# Designing a minibinder for a Halolamina ArsR/SmtB family transcription factor

Target sequence: MGRGQSEEKLLDTLGDGRARRILAEVAQRPASVKELTERLDFSRATIYRRIEELRGHGLVDERTFVADDGNHYSEYRSDFGGTVVSLEDEEYDVRVFQSDEGAPEPLERR

Starting binder: MSFLLALARVLAENREELRSLGISLVIRIDPKGDPYLYYRAGDRVRGYVEDDEIIVEAGSSAADRAVERFIERARRRR

Structure prediction before any mutation:
């Protein structure tokens, strides 16, 4: 495993504020892209792109439904509970937490 | 490259300076998606998030100045 390679891609995705807001929304409750455009001030294209990145990292899961109109749509969900980046030797370590454990509160709240 | 990745790289590259100054440091993204920089120089905790960037309070210690330099270096790399 190239320790820094996959962690770099994950951290780069989580470095995008729009990706973080989308992730937090679907972690709070499952949502379709339509619902995300209603809750967030982002374009549909932005939401799709960031969802694809988050899914690629295993942070968001997709479930496909058939709507009342017969069209297919996707609902996205997550158990994301936070991320901690710490320094280890000559590298950094990225740990992702689930909602049932939560990321530790290391220091003072803001 | 994002600011958070750039910052993580800068901090890892300067780990010996962080140790010599007694700095313990963590980057955290909370469940609401907000990023924080927590660092302790001695018994103090410093750092917070504003507008998707990490802001360190103005301080005069060598540790505070070092963290500010690392943050600025990370800003230049992204």
């Amino acid at each position: 495993m190239g320790r820094g390679q996959s962690e770099e891609k994950l951290l780069d995705t989580l470095g995008d504020g729009r990706a973080r807001r989308i992730l937090a929304e679907v972690a709070q409750r499952p949502a379709s892209v339509k619902e995300l455009t209603e809750r967030l001030d982002f374009s549909r294209a932005t939401i799709y792109r960031r969802i694809e990145e988050l899914r690629g990292h295993g942070l968001v899961d997709e479930r496909t439904f058939v709507a009342d109109d017969g069209n297919h749509y996707s609902e996205y969900r997550s158990d994301f509970g936070g991320t901690v980046v710490s320094l280890e030797d000559e590298e950094y370590d990225v740990r992702v937490f689930q909602s049932d454990e939560g990321a530790p509160e290391p220091l003072e709240r803001r | 490259m994002s600011f958070l990745l750039a910052l993580a790289r800068v901090l890892a590259e300067n780990r010996e300076e962080l140790r010599s100054l007694g700095i313990s440091l963590v980057i955290r993204i909370d469940p609401k998606g907000d990023p924080y920089l927590y660092y302790r120089a001695g018994d103090r905790v410093r750092g917070y998030v504003e507008d998707d960037e990490i802001i360190v309070e103005a301080g005069s210690s060598a540790a505070d100045r070092a963290v500010e330099r690392f943050i600025e270096r990370a800003r230049r790399r992204r």

The structures and effects on binding described here are computed, so they are plausible estimates rather than measurements.

## The paired strands and their surroundings

Trial 1 applies I29Q/Y39F/Y48Q to the starting design, the initial baseline, and is predicted to be very harmful. In the baseline, binder Ile29 pairs its backbone with target Thr83 and rests against Leu14, Arg20 and Phe80, while binder Tyr39 and Tyr48 make little or no contact. The variant cannot be placed reliably on the target. A polar glutamine in that largely hydrophobic site is a likely cause, though the swaps are not tested separately.

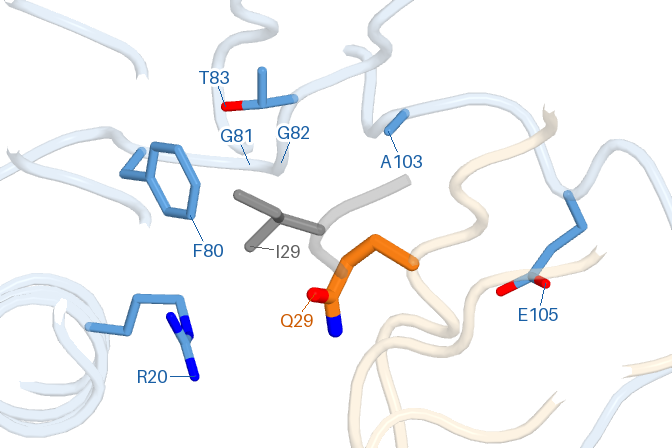
I29Q overlaid on the baseline pose near target Arg20, Phe80 and Thr83, with the old side chain gray, the new one orange and target residues blue. In every panel, a dashed line is a polar contact in that particular model; the text counts only contacts that most of the models share.

In trial 2, D52G makes the modelled interface deteriorate sharply. Binder Asp52 reaches from a loop to form a salt bridge with target Arg20, whereas glycine makes no lasting contact. Losing the charge pair probably matters, and glycine may also loosen the loop.

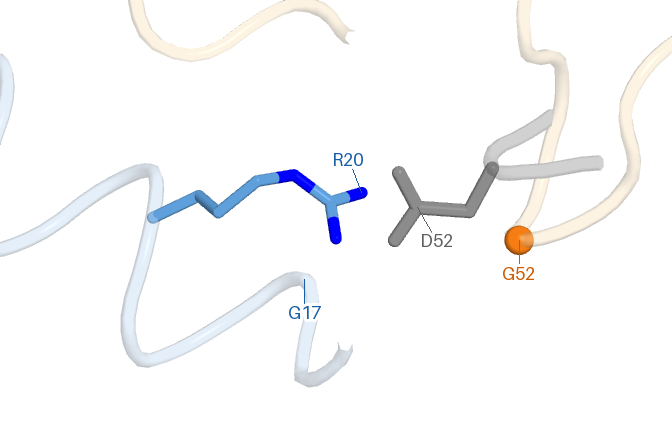
D52G beside target Gly17 and Arg20.

Trial 3, I27R/D30H/Y39E, is predicted to impair binding severely. Binder Ile27 lies against target Val85 and hydrogen-bonds to it backbone to backbone, while binder Asp30 and Tyr39 only graze the target. No dependable pose emerges for the variant. Arginine seems a poor substitute for a strand-favoring hydrophobic residue here, but the other swaps may contribute.

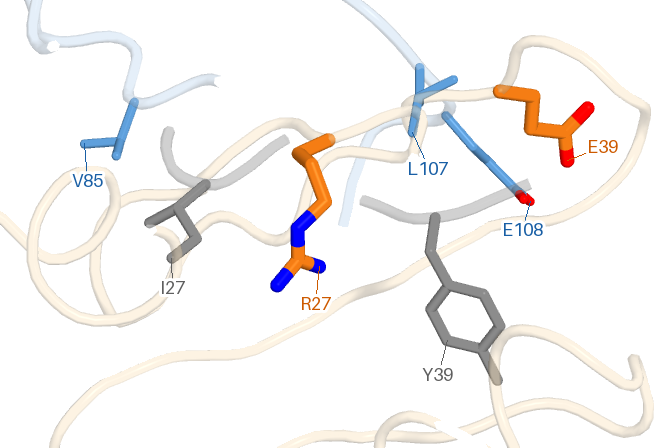
I27R and Y39E overlaid on the baseline pose, with target Val85, Leu107 and Glu108.

Y38F, in trial 4, is predicted to be harmless but brings no gain. Binder Tyr38, on the second strand, touches Pro106 and Leu107 in the target's tail, and phenylalanine keeps the Leu107 contact. The hydroxyl appears dispensable. The starting design remains the baseline.

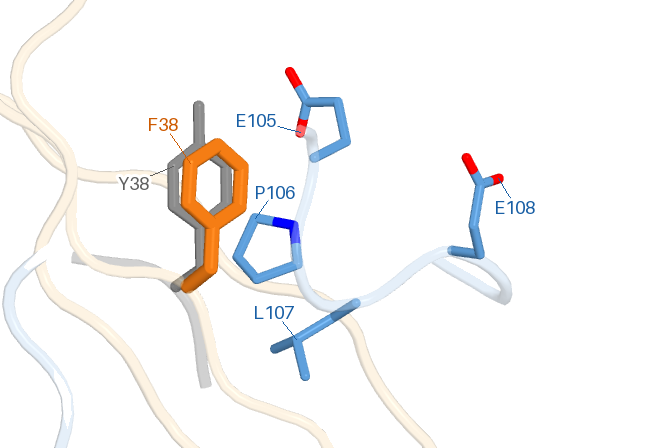
Y38F next to target Glu105, Pro106, Leu107 and Glu108.

## The first helix and the target's acidic turn

With R15Y, trial 5 outperforms the baseline in silico. Arg15, on the binder's first helix, only brushes the turn formed by target Glu88, Asp89 and Glu90. Tyrosine settles against these residues and target Leu87. Although arginine looks like the natural partner for an acidic turn, a broad ring apparently fits this surface better. The swap is carried forward, even though binder Glu16 now sits near the like charge of target Glu90.

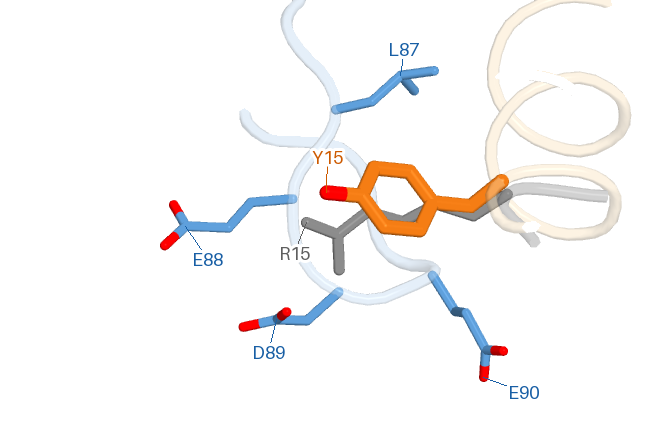
R15Y with target Leu87, Glu88, Asp89 and Glu90.

Trial 6 adds A12K/R28V/R44T and is expected to give a weaker binder. Binder Ala12 rests on target Glu91; lysine forms a salt bridge with it and reaches Glu90 and Tyr92. In the target's tail, Pro106 meets binder Val28 and Leu107 skims binder Thr44. However, binder Leu11 and Leu25 lose target Leu87, and binder Tyr15 loses Glu88, which may outweigh the new contacts.

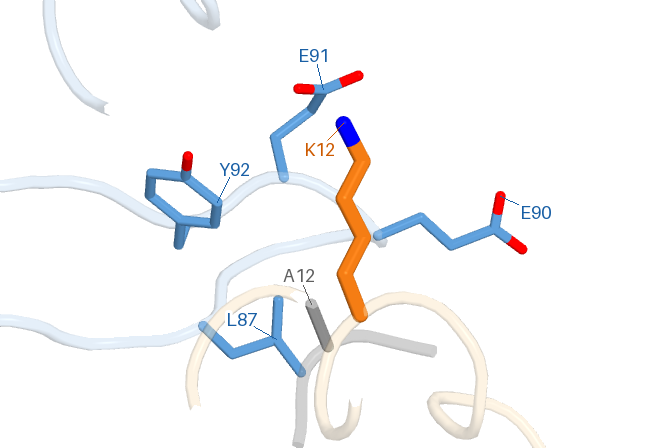
A12K among target Leu87, Glu90, Glu91 and Tyr92.

## Around the target's helices and Gly81

Trial 7 tests P35I, and predicted binding is essentially unchanged, so the swap is not kept. Proline and isoleucine both lean on target Arg20 from the binder's second strand, suggesting that either nonpolar side chain serves. Elsewhere, binder Leu4 gains target Leu11 and Leu14, while binder Ile29 loses Phe80.

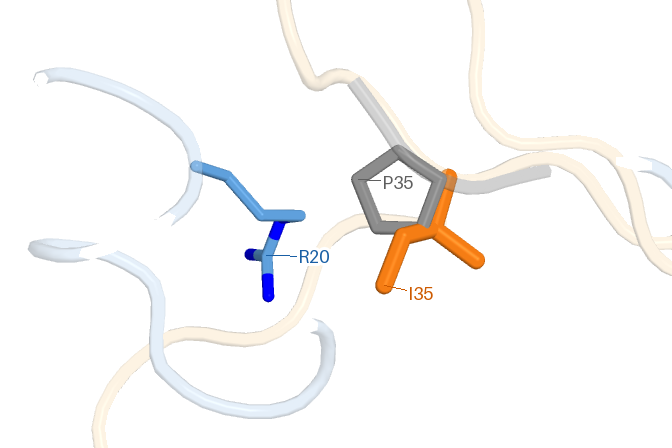
P35I beside target Arg20.

The L5M variant of trial 8 underperforms in silico. Binder Leu5, early in the first helix, sits against target Glu8, Leu11 and Asp12. Methionine touches the same residues, so the contacts do not explain the decline.

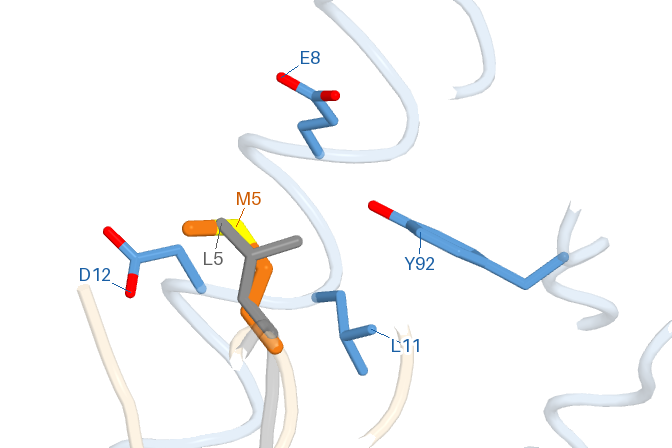
L5M with target Glu8, Leu11, Asp12 and Tyr92.

Trial 9 combines M1F/G33D/V49A, and the modelled interface deteriorates greatly. The backbone of binder Gly33 hydrogen-bonds to target Arg20. With aspartate that bond is gone, and binder Ile29 also loses target Arg20 and Phe80. Binder positions 1 and 49 make little or no contact before or after. Glycine may permit a backbone shape that this patch needs, although its role is not isolated.

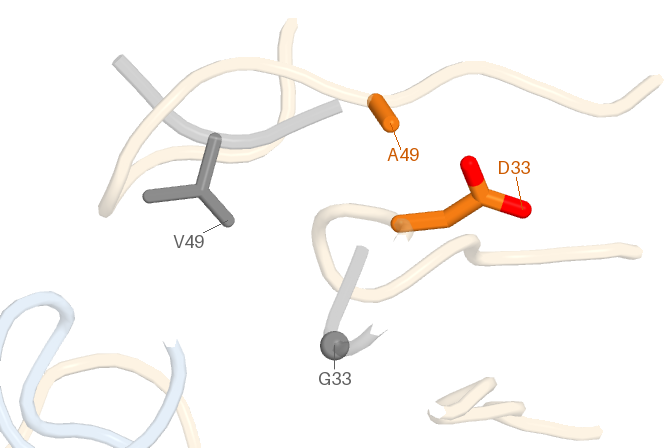
G33D and V49A, with the old binder overlaid on the new pose and no target residue near enough to draw.

In trial 10, P31Y is predicted to be very harmful. Binder Pro31 occupies the loop after the first strand and touches target Gly81, as does tyrosine. The ring may be awkward to accommodate, but the contacts offer no clear reason for so large an effect.

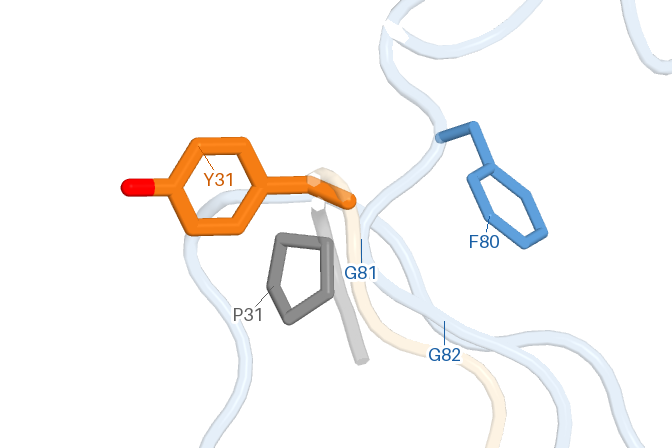
P31Y near target Phe80, Gly81 and Gly82.

## The surface from target Val84 to Tyr92

Trial 11 takes A12K alone, which is predicted to impair binding. Lysine exchanges alanine's contact with target Glu91 for Glu90 and Tyr92. As in trial 6, binder Leu11 parts from target Leu87 and binder Tyr15 from target Glu88. A long side chain at position 12 may prop the helix away from the turn.

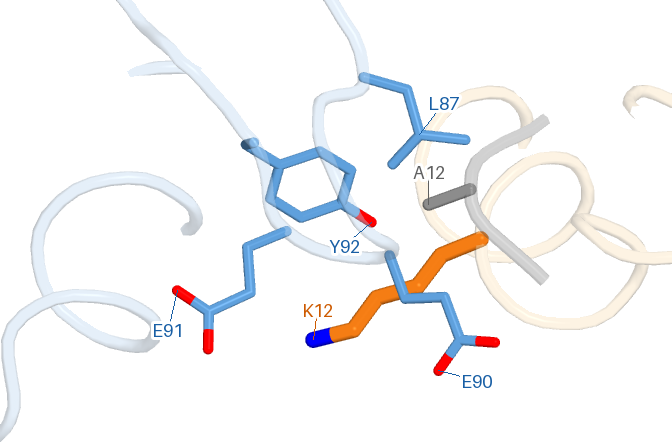
A12K with target Leu87, Glu90, Glu91 and Tyr92.

Trial 12, A12M, also underperforms in silico. Methionine keeps target Glu91 and adds Glu90 and Tyr92, but binder Tyr15 loses target Leu87 and Glu88, and binder Leu25 loses Leu87. Because an uncharged residue causes much the same trouble as lysine, size is a likelier explanation than charge.

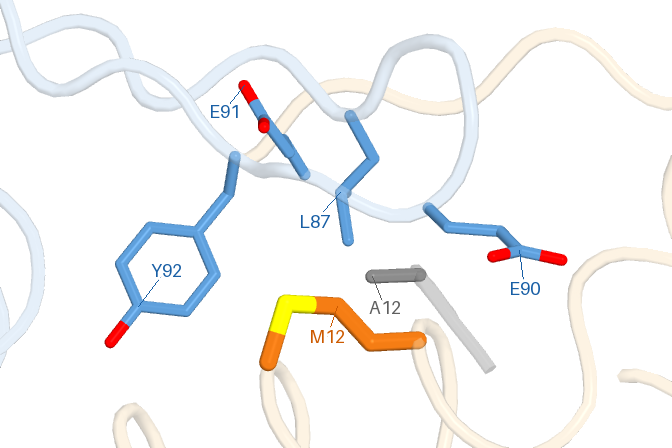
A12M with target Leu87, Glu90, Glu91 and Tyr92.

L11R/R28G/Y38W, in trial 13, is expected to give a much weaker binder. In the baseline, binder Leu11 makes a hydrophobic contact with target Leu87, while binder Arg28 and Tyr38 touch the target only lightly. The variant's placement is too uncertain to read new contacts. A charge beside Leu87 or a flexible glycine in the pairing strand could be responsible, and the tryptophan cannot be ruled out.

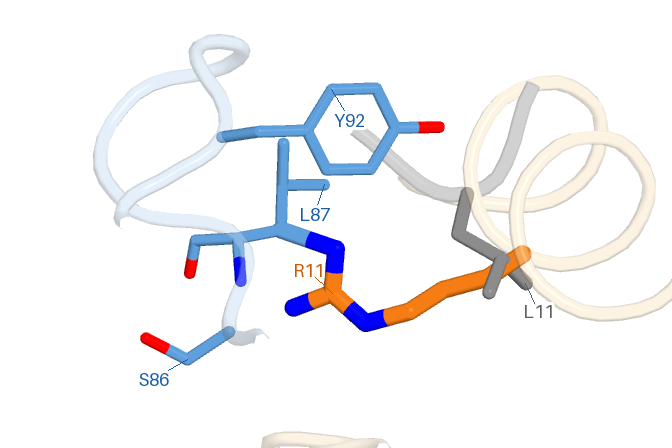
L11R near target Ser86, Leu87 and Tyr92.

Trial 14 introduces A12Q/Y15H/V26R and is predicted to be harmful. Binder Gln12 hydrogen-bonds to the backbone of target Glu90, but His15 covers only target Asp89 and Glu90, less of the turn than tyrosine does. Binder Arg26 keeps target Val84 and loses Ser86. Target Leu87 also slips from binder Leu11 and Leu25. This resembles the other enlargements of position 12, though no single swap can be blamed.

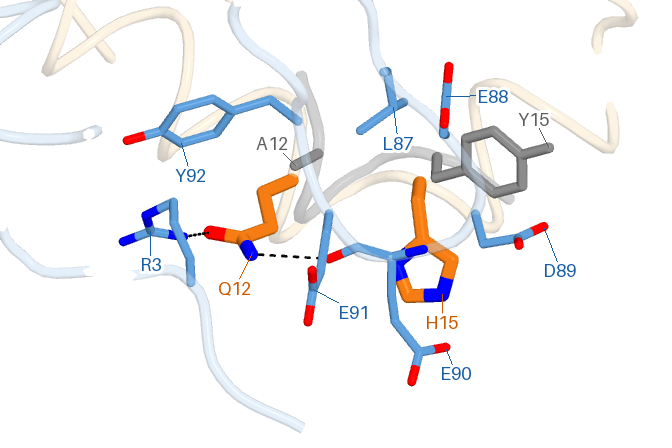
Y15H and A12Q along the target stretch from Leu87 to Tyr92.

Trial 15 introduces E16R/V26E/G47Q, and the modelled interface improves. Binder Arg16 forms a salt bridge with target Glu90, where Glu16 presents a like charge. Binder Glu26 keeps target Val84 but not Ser86, and binder Gln47 just reaches target Leu107. The target's tail also gains contacts: Pro106 with binder Asp30, Arg109 in a salt bridge with binder Asp34, and the Glu105 backbone in a hydrogen bond with binder Tyr36. Turning repulsion into attraction is a plausible explanation, but the gain belongs to the set. All three swaps enter the baseline.

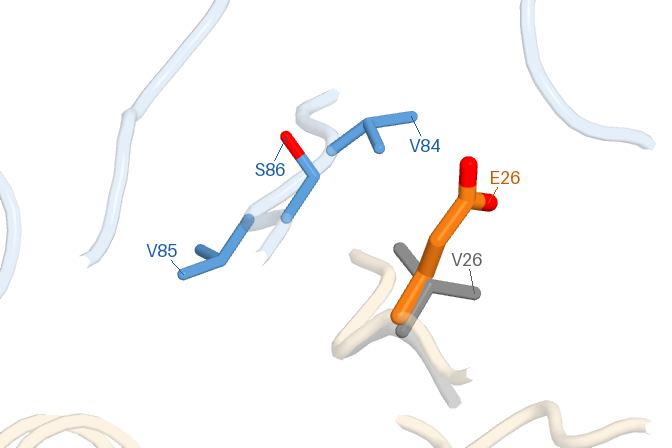
V26E beside target Val84, Val85 and Ser86.

## The binder's loops and the target's tail

In trial 16, P31K is predicted to be harmless, with no advantage to carry forward. Lysine touches target Gly81 just as proline does. Proline therefore seems unnecessary on this baseline, and the earlier tyrosine result may reflect aromatic bulk more than lost loop rigidity.

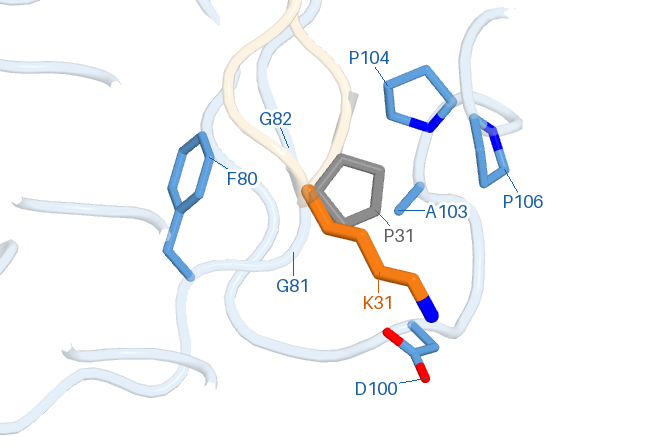
P31K near target Phe80, Gly81, Gly82, Ala103 and Pro104.

Trial 17, P31K/Y38E/V45T, performs about as well as the baseline in silico and is not adopted. Binder Lys31 again meets target Gly81. From positions with no stable contact in the baseline, binder Glu38 lies against target Pro106 and Leu107, and binder Thr45 hydrogen-bonds to target Glu108. Meanwhile, binder Asp30 loses target Pro106 and binder Asp34 loses Arg109. The tail seems to trade one set of contacts for another of similar value.

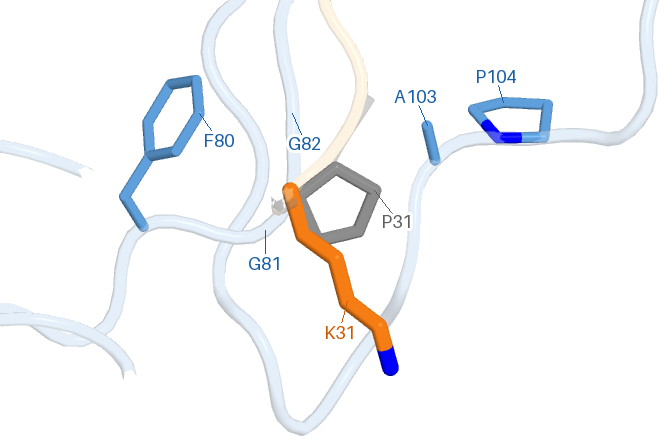
P31K with target Phe80, Gly81, Gly82, Ala103 and Pro104.

With E57S in trial 18, predicted binding holds steady and the baseline stays. Binder Glu57 forms a salt bridge from a loop to target Arg110, whereas serine has no regular partner. The bridge between binder Asp34 and target Arg109 disappears too, suggesting that these charge pairs at the chain's end add little.

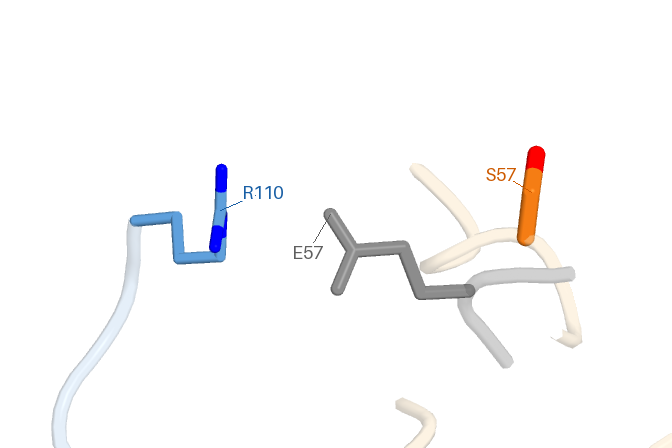
E57S beside target Arg110.

## What the target wants from a binder

The best design comes from trial 15 and carries R15Y/E16R/V26E/G47Q. It is predicted to bind far better than the starting design, and its interface is modelled with confidence.

Final binder: MSFLLALARVLAENYRELRSLGISLEIRIDPKGDPYLYYRAGDRVRQYVEDDEIIVEAGSSAADRAVERFIERARRRR

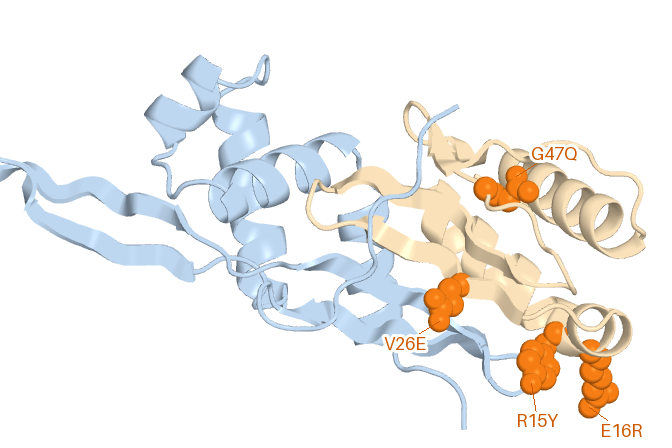
The final complex, with the target pale blue, the binder pale orange and side chains that differ from the start as orange spheres.

The predictions favor a binder strand that pairs with target Thr83 and Val85 and carries hydrophobic side chains, here Ile27 and Ile29. Combinations that put a charged or polar residue at either position lose a reliable pose. Near target Arg20, they favor keeping binder Asp52, although its salt bridge is not evident in the final model, and probably Gly33.

On the binder's first helix, the predictions favor leucine over methionine at position 5, a small residue at 12 and tyrosine at 15. Binder Leu11, Tyr15 and Leu25 together cover target Leu87. A positive charge at binder position 16, facing target Glu90, also looks useful, though it is tested only alongside other swaps.

Binder positions 35, 38 and 57 tolerate some change, and rearranging contacts with the target's tail can leave predicted binding much the same. The swaps to avoid are tyrosine at 31, glycine at 52, and longer side chains at 12, which gain contacts of their own while their neighbors lose hold of target Leu87.